# Side-chain replacements in a nanobody against ClpS

The target is the ATP-dependent Clp protease adaptor ClpS from a Dehalococcoidia bacterium.

Target sequence: MIAPPPRATEPALPETDLDEEALLALIPPYRVILHNDEHNTMDHVVESLVRCVPSLTVEAAAAIMFEAHNEGKATVIECPKEAAEHYRGALESCGLTATIEPA

Starting nanobody, numbered sequentially: DVQLVESGGGLVHPGGSLRLSCAASGRTSSIYTMGWFRQAPGKDREFVAAIRLKLGIPYYADSVQGRFTISRDNDKNSVYLQMNSLKPEDTAVYYCAASESEYRAEEESDFDYWGRGTQVTVSS

Predicted starting complex, target first:
Amino acid sequence: MIAPPPRATEPALPETDLDEEALLALIPPYRVILHNDEHNTMDHVVESLVRCVPSLTVEAAAAIMFEAHNEGKATVIECPKEAAEHYRGALESCGLTATIEPA
Amino acid sequence: DVQLVESGGGLVHPGGSLRLSCAASGRTSSIYTMGWFRQAPGKDREFVAAIRLKLGIPYYADSVQGRFTISRDNDKNSVYLQMNSLKPEDTAVYYCAASESEYRAEEESDFDYWGRGTQVTVSS
């Protein structure tokens, strides 16, 4: 009777000492910027902001829209670069003009 | 067709308050914005405040920002203008107006329907 082959033990990859929260704290923040446009309705802009950036209330989103209208641009949120790229892409997919920049 | 009926105007001392109401009737499902204009004697009608009916987004003329509050009650097809800290220069006929435009409505020409107006007088 042949004994089954020994189970291969793979070396464990080293665990980093930093958790995900600590790593995110080291990433410099970015600013997501909404730019004024004349092509979208007020309701569409506010609905898009709330849908794409769920931390925004309708009131906050309306304030951002009015600032973009009055000043040409407004900060939507400050967040790490990867999240900022996600928010910018989502906003642009709704037909809004958004950019990111280091905060 | 949309009909707009204002109420709540009157005489008040400086520093006082009034609340205007506007009830809309008829084909109101096409209305995106309701608001208020005012016209003092010998002057052009000027924008006061408006509200987007779907999301309740208000906006105001600079001269009333912080003193006036517009609100809506979609179940009653009504909007309200709470006017606080009234000044003699707020004396005017106040008109309710409604717009079928999906875009920002602020100029007189942006509004399609108008009420008859209600007098507000701020005087000692």

All structures and binding effects here are computed, not measured.

## Step 1: R52L/R104I

Binder R52 (CDR2) and R104 (CDR3) both lie against target M42, and R52 forms a salt bridge with target D43. What happens when both become hydrophobic?

Result: Predicted binding is improved, and this design becomes the parent for the next step. L52 keeps the M42 contact without the salt bridge, while I104 reaches target M42, M65, F66 and H69. Binder E102 gains a backbone hydrogen bond to M42, and K54 switches its salt bridge from target E47 to D43. Binder L55 loses E47, and I57 loses target V46. Nonpolar side chains probably suit the surface around M42, though neither replacement is tested alone.

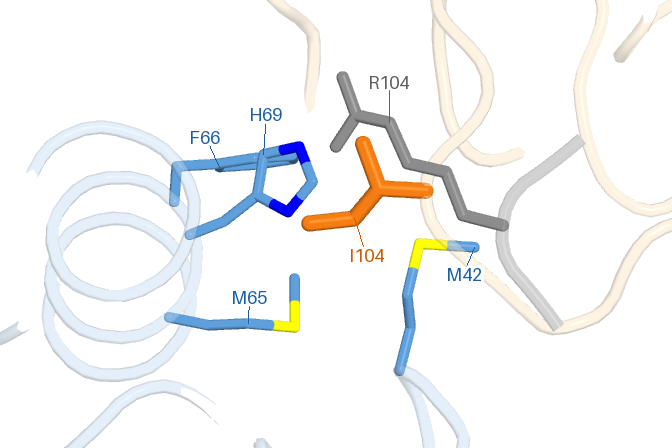
R104I beside target M42, M65, F66 and H69, with the old side chain gray, the new one orange and target residues blue. Each close-up shows one of several predicted models, with close polar atoms joined by dashes; only those that persist from model to model count as bonds in the text.

## Step 2: E102G

Binder E102, in CDR3, touches target T41 and makes a backbone-to-backbone hydrogen bond with target M42. Does it need its side chain?

Result: The variant is predicted to bind more tightly, so E102G is carried forward. G102 gives up T41 but keeps the hydrogen bond. Binder L52 and K54 now rest against target D43, and the K54 salt bridge returns to E47. Glycine may let the backbone settle more comfortably against the target.

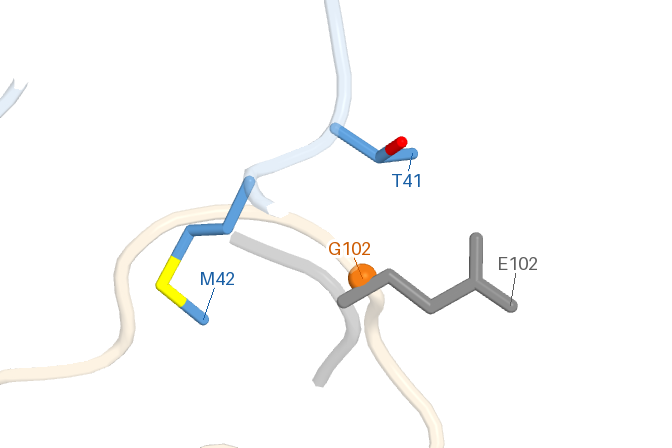
E102G with target T41 and M42.

## Step 3: K54H

Binder K54, in CDR2, contacts target D43 and pairs with target E47. How does histidine compare?

Result: Predicted binding is essentially unchanged, and the parent stays. H54 touches D43 and hydrogen-bonds to it, which may offset the lost salt bridge.

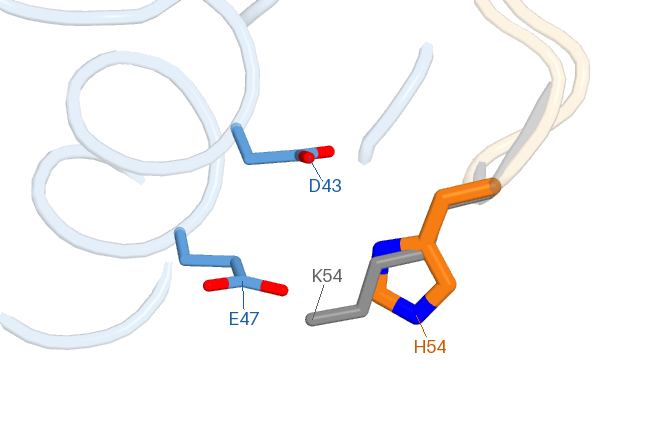
K54H with target D43 and E47.

## Step 4: E107S

Binder E107, in CDR3, has no lasting contact with the target. What does serine do here?

Result: The design ranks about the same and is not adopted. S107 makes no consistent contact either, so the position probably contributes little.

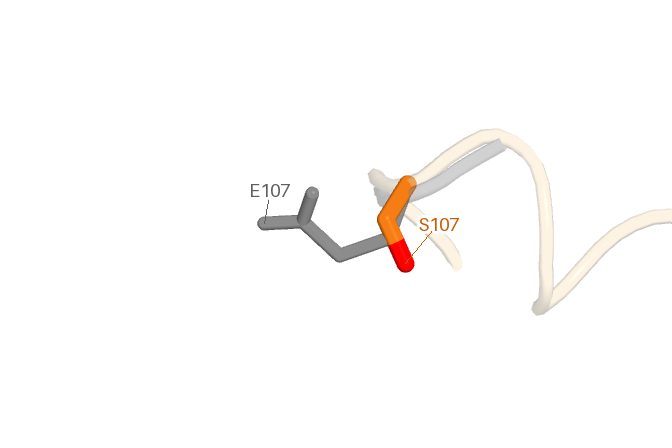
E107S, with no target residue near enough to be drawn.

## Step 5: I31T/K54H/Y103M

Binder I31 (CDR1) has no regular target partner, K54 meets target D43 and E47, and Y103 (CDR3) lies along the target loop at H39, N40 and T41. How do these replacements fare together?

Result: The design is predicted to bind better and becomes the parent. T31 still lacks a steady contact, H54 hydrogen-bonds to D43, and M103 keeps the loop contacts while adding target E38. Flexible methionine may follow the loop better than a rigid ring. K54H alone was neutral, but the gain cannot be assigned to any one replacement.

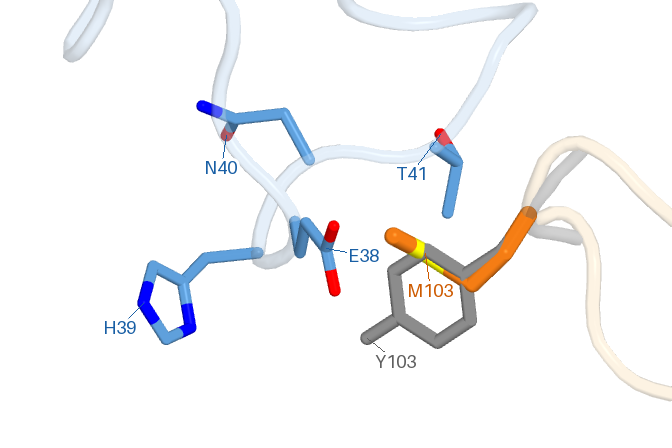
Y103M with target E38, H39, N40 and T41.

## Step 6: I104S

Binder I104 sits against target M42, F66 and H69. What follows from making it small and polar?

Result: Predicted binding is sharply reduced, and I104 stays. S104 touches H69 and hydrogen-bonds to it but loses M42 and F66. Binder L52 also loses target D43, and Y59 loses M42. The hydrogen bond apparently cannot make up for the missing hydrophobic packing.

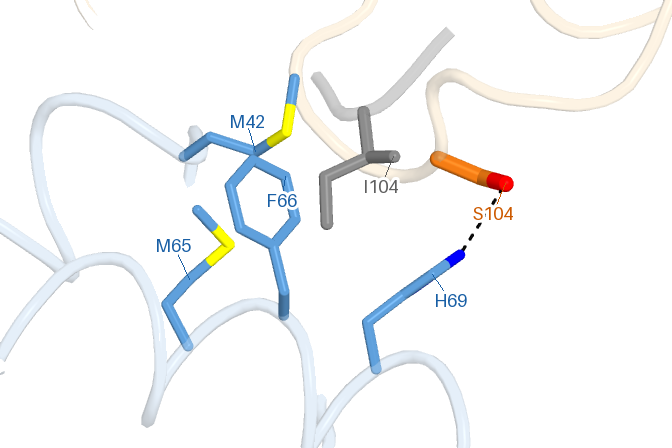
I104S with target M42, M65, F66 and H69.

## Step 7: T33V/Y59I/I104Y

Binder T33 (CDR1) grazes target M42, Y59 (CDR2) contacts M42 and F66, and I104 meets M42, F66 and H69. What is the effect of replacing them together?

Result: The variant ranks far worse and is dropped. It has no reliable modelled pose, so its contacts cannot be read. Tyrosine may be too bulky at 104, or the ring at 59 may be missed, but the causes are not separated.

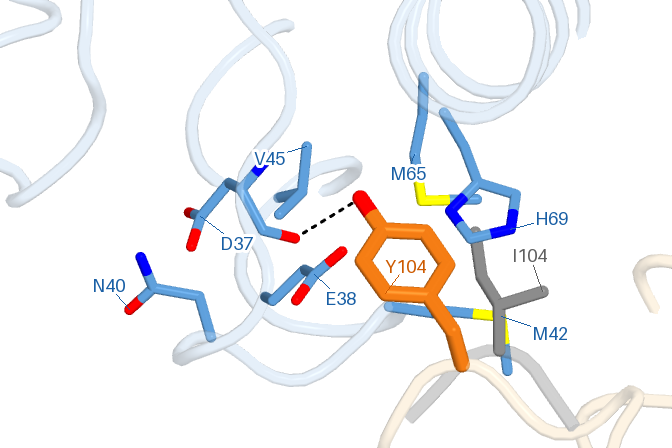
I104Y amid target residues including N40, M42, M65 and H69.

## Step 8: I104E

Can glutamate take over the contacts of binder I104 with target M42, F66 and H69?

Result: This design is predicted to bind much more weakly and is set aside. Its placement on the target is uncertain. Burying a charge beside methionine and phenylalanine is probably costly.

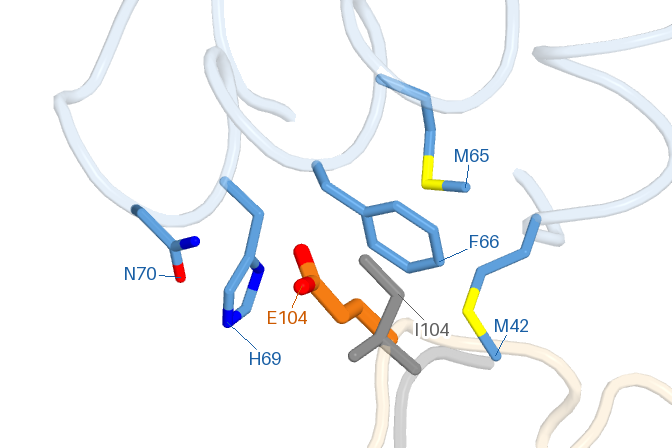
I104E with target M42, M65, F66, H69 and N70.

## Step 9: T33V

Binder T33 makes only marginal contact with target M42. What happens when its hydroxyl becomes a methyl group?

Result: Predicted binding is improved, and T33V joins the parent. V33 also just brushes M42, so the contacts do not explain the gain. The loss in step 7 now seems more likely to come from Y59I, I104Y or both.

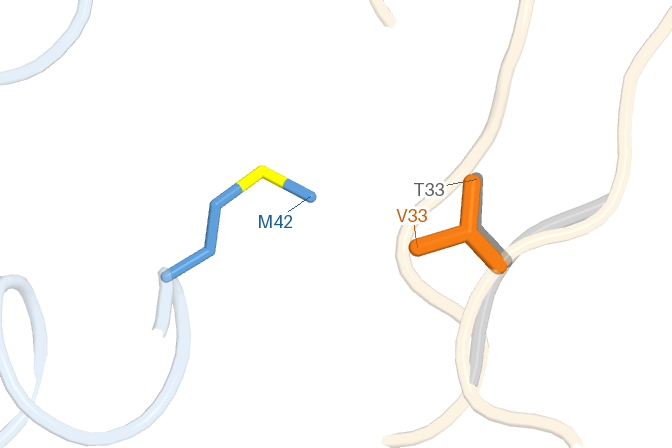
T33V with target M42.

## Step 10: L55D/G102I/I104V

Binder L55 (CDR2) touches target V46, G102 hydrogen-bonds to the target M42 backbone, and I104 contacts M42, F66 and H69. How does this combination compare with the parent?

Result: It ranks far worse, with no dependable pose, and is discarded. Aspartate brings negative charge near an acidic helix, isoleucine may crowd position 102, and valine offers less packing surface at 104. Any of these could contribute.

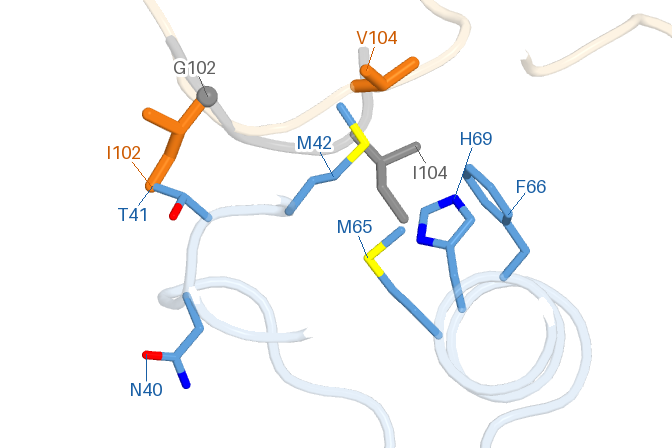
G102I/I104V laid onto the parent's pose, with target residues including T41, M42, F66 and H69.

## Step 11: L52I

Binder L52 rests against target M42 and D43. Does the isomer isoleucine behave differently?

Result: Predicted binding is greatly reduced, so L52 remains. I52 keeps M42 but loses D43. Binder I57 loses target V46 and F66, and Y59 loses M42. Branching closer to the backbone probably disturbs how CDR2 sits, even though size and hydrophobicity barely change.

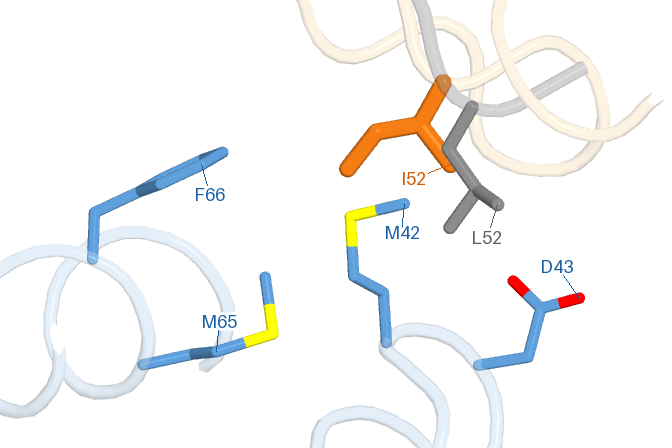
L52I with target M42, D43, M65 and F66.

## Step 12: G102F

Binder G102 meets target M42 through a backbone hydrogen bond. What does an aromatic side chain do here?

Result: The variant is predicted to bind far worse and is not kept. No trustworthy pose emerges. The ring may obstruct the close approach of the two backbones.

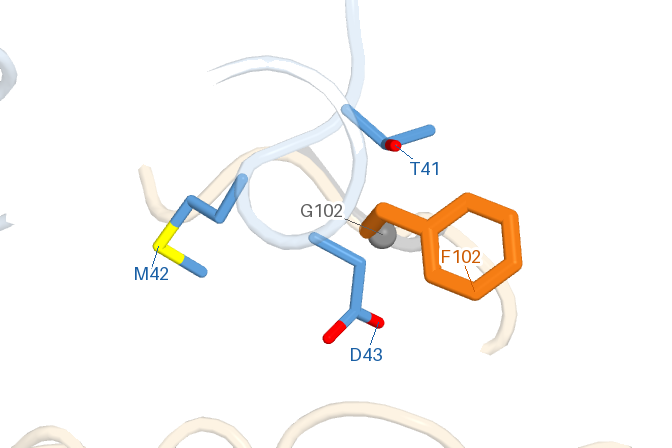
G102F laid onto the parent's pose, with target T41, M42 and D43.

## Step 13: L52I/I57L/Y59R

In the binder's CDR2, L52 contacts target M42 and D43, I57 contacts V46, V58, A62 and F66, and Y59 contacts M42 and F66. What comes of changing them at once?

Result: Predicted binding is strongly reduced, the pose is unresolved, and the parent stands. L52I alone already causes a large loss, so little can be concluded about I57L or Y59R.

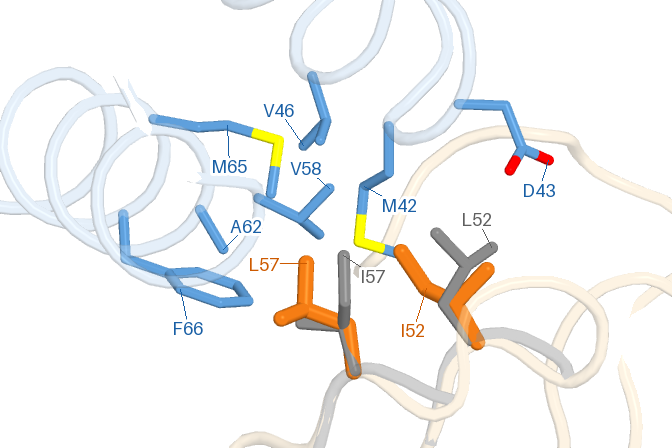
L52I/I57L laid onto the parent's pose, with target residues including M42, D43, V46, A62 and F66.

## Step 14: G102Q

Binder G102 hydrogen-bonds to the backbone of target M42. How does a flexible, polar side chain fare?

Result: The design is predicted to bind more weakly, and glycine stays. Q102 keeps the hydrogen bond and touches target T41, as E102 did, while binder L55 gains target D43. Added contacts need not help: glutamate, glutamine and phenylalanine all trail glycine, suggesting that this position needs little bulk or a flexible backbone.

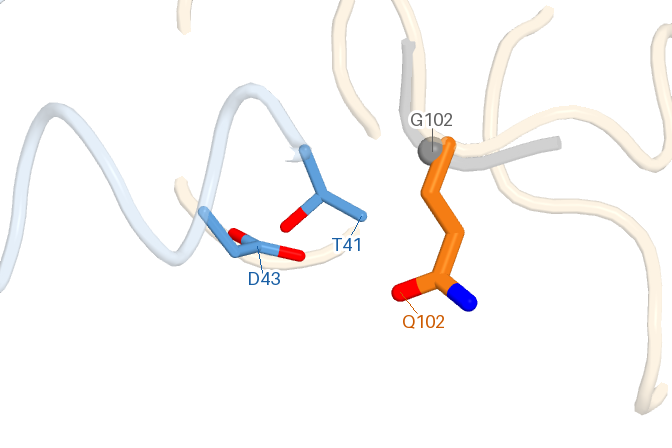
G102Q with target T41 and D43.

## Step 15: P58V/Y59L/E106K

Binder P58 (CDR2) skims target F66, Y59 contacts M42 and F66, and E106 (CDR3) hydrogen-bonds to target H69. What do these replacements do together?

Result: The variant ranks far worse and is dropped, with no credible pose to inspect. Losing proline's rigidity, tyrosine's ring or glutamate's hydrogen bond could each matter.

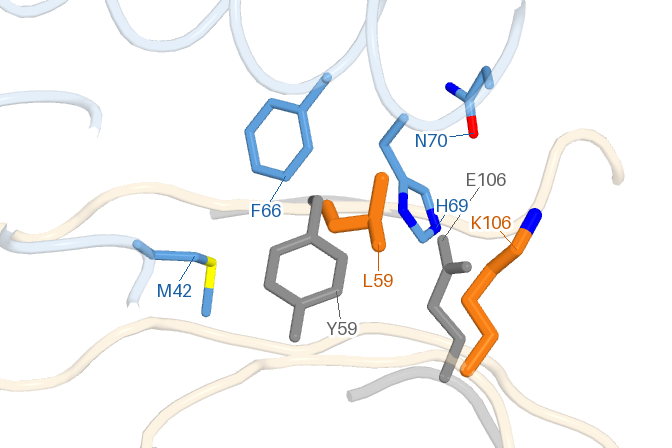
Y59L/E106K laid onto the parent's pose, with target M42, F66, H69 and N70.

## Step 16: H54D/I57M

Binder H54 hydrogen-bonds to target D43, and I57 lies against target V46, V58, A62 and F66. How do aspartate and methionine serve in their place?

Result: Predicted binding is much reduced, and the parent is retained. D54 puts a negative charge beside D43, while M57 keeps V46 and A62 but loses V58 and F66. Binder L55 gains D43 as L52 loses it. Repulsion and poorer packing are both plausible causes.

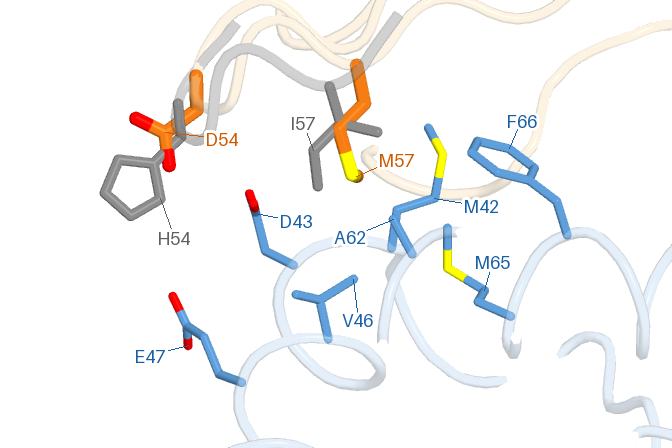
H54D/I57M with target residues including D43, E47, V46, A62 and F66.

## The best design

The best design comes from step 9 and carries I31T/T33V/R52L/K54H/E102G/Y103M/R104I. It is predicted to bind far better than the starting nanobody, with a confidently modelled interface.

Final sequence: DVQLVESGGGLVHPGGSLRLSCAASGRTSSTYVMGWFRQAPGKDREFVAAILLHLGIPYYADSVQGRFTISRDNDKNSVYLQMNSLKPEDTAVYYCAASESGMIAEEESDFDYWGRGTQVTVSS

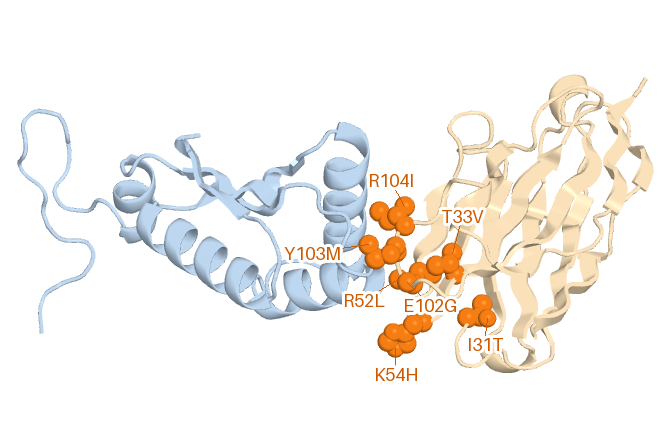
The final complex, with the target pale blue, the binder pale orange and the side chains that differ from the start as orange spheres.

## What the predictions favor against ClpS

The predictions favor hydrophobic coverage of target M42, F66 and the neighboring helical surface. Binder L52, Y59 and I104 surround M42, while L55 and I57 cover V46, with I57 extending to V58, A62 and F66. Shape matters: leucine ranks far above isoleucine at 52, and isoleucine far above serine or glutamate at 104. The preferences at 55, 57 and 59 are less certain because these positions change only in combinations.

Around that core, the favored binder has glycine at 102 for the backbone hydrogen bond to target M42, methionine at 103 along target E38 to T41, and valine at 33. Binder E106 hydrogen-bonds to target H69, though its value is not isolated. At 54, histidine and lysine serve about equally beside target D43.

The predictions argue against a side chain at 102, an early branch at 52, a small polar or acidic residue at 104 and, more tentatively, negative charge facing target D43.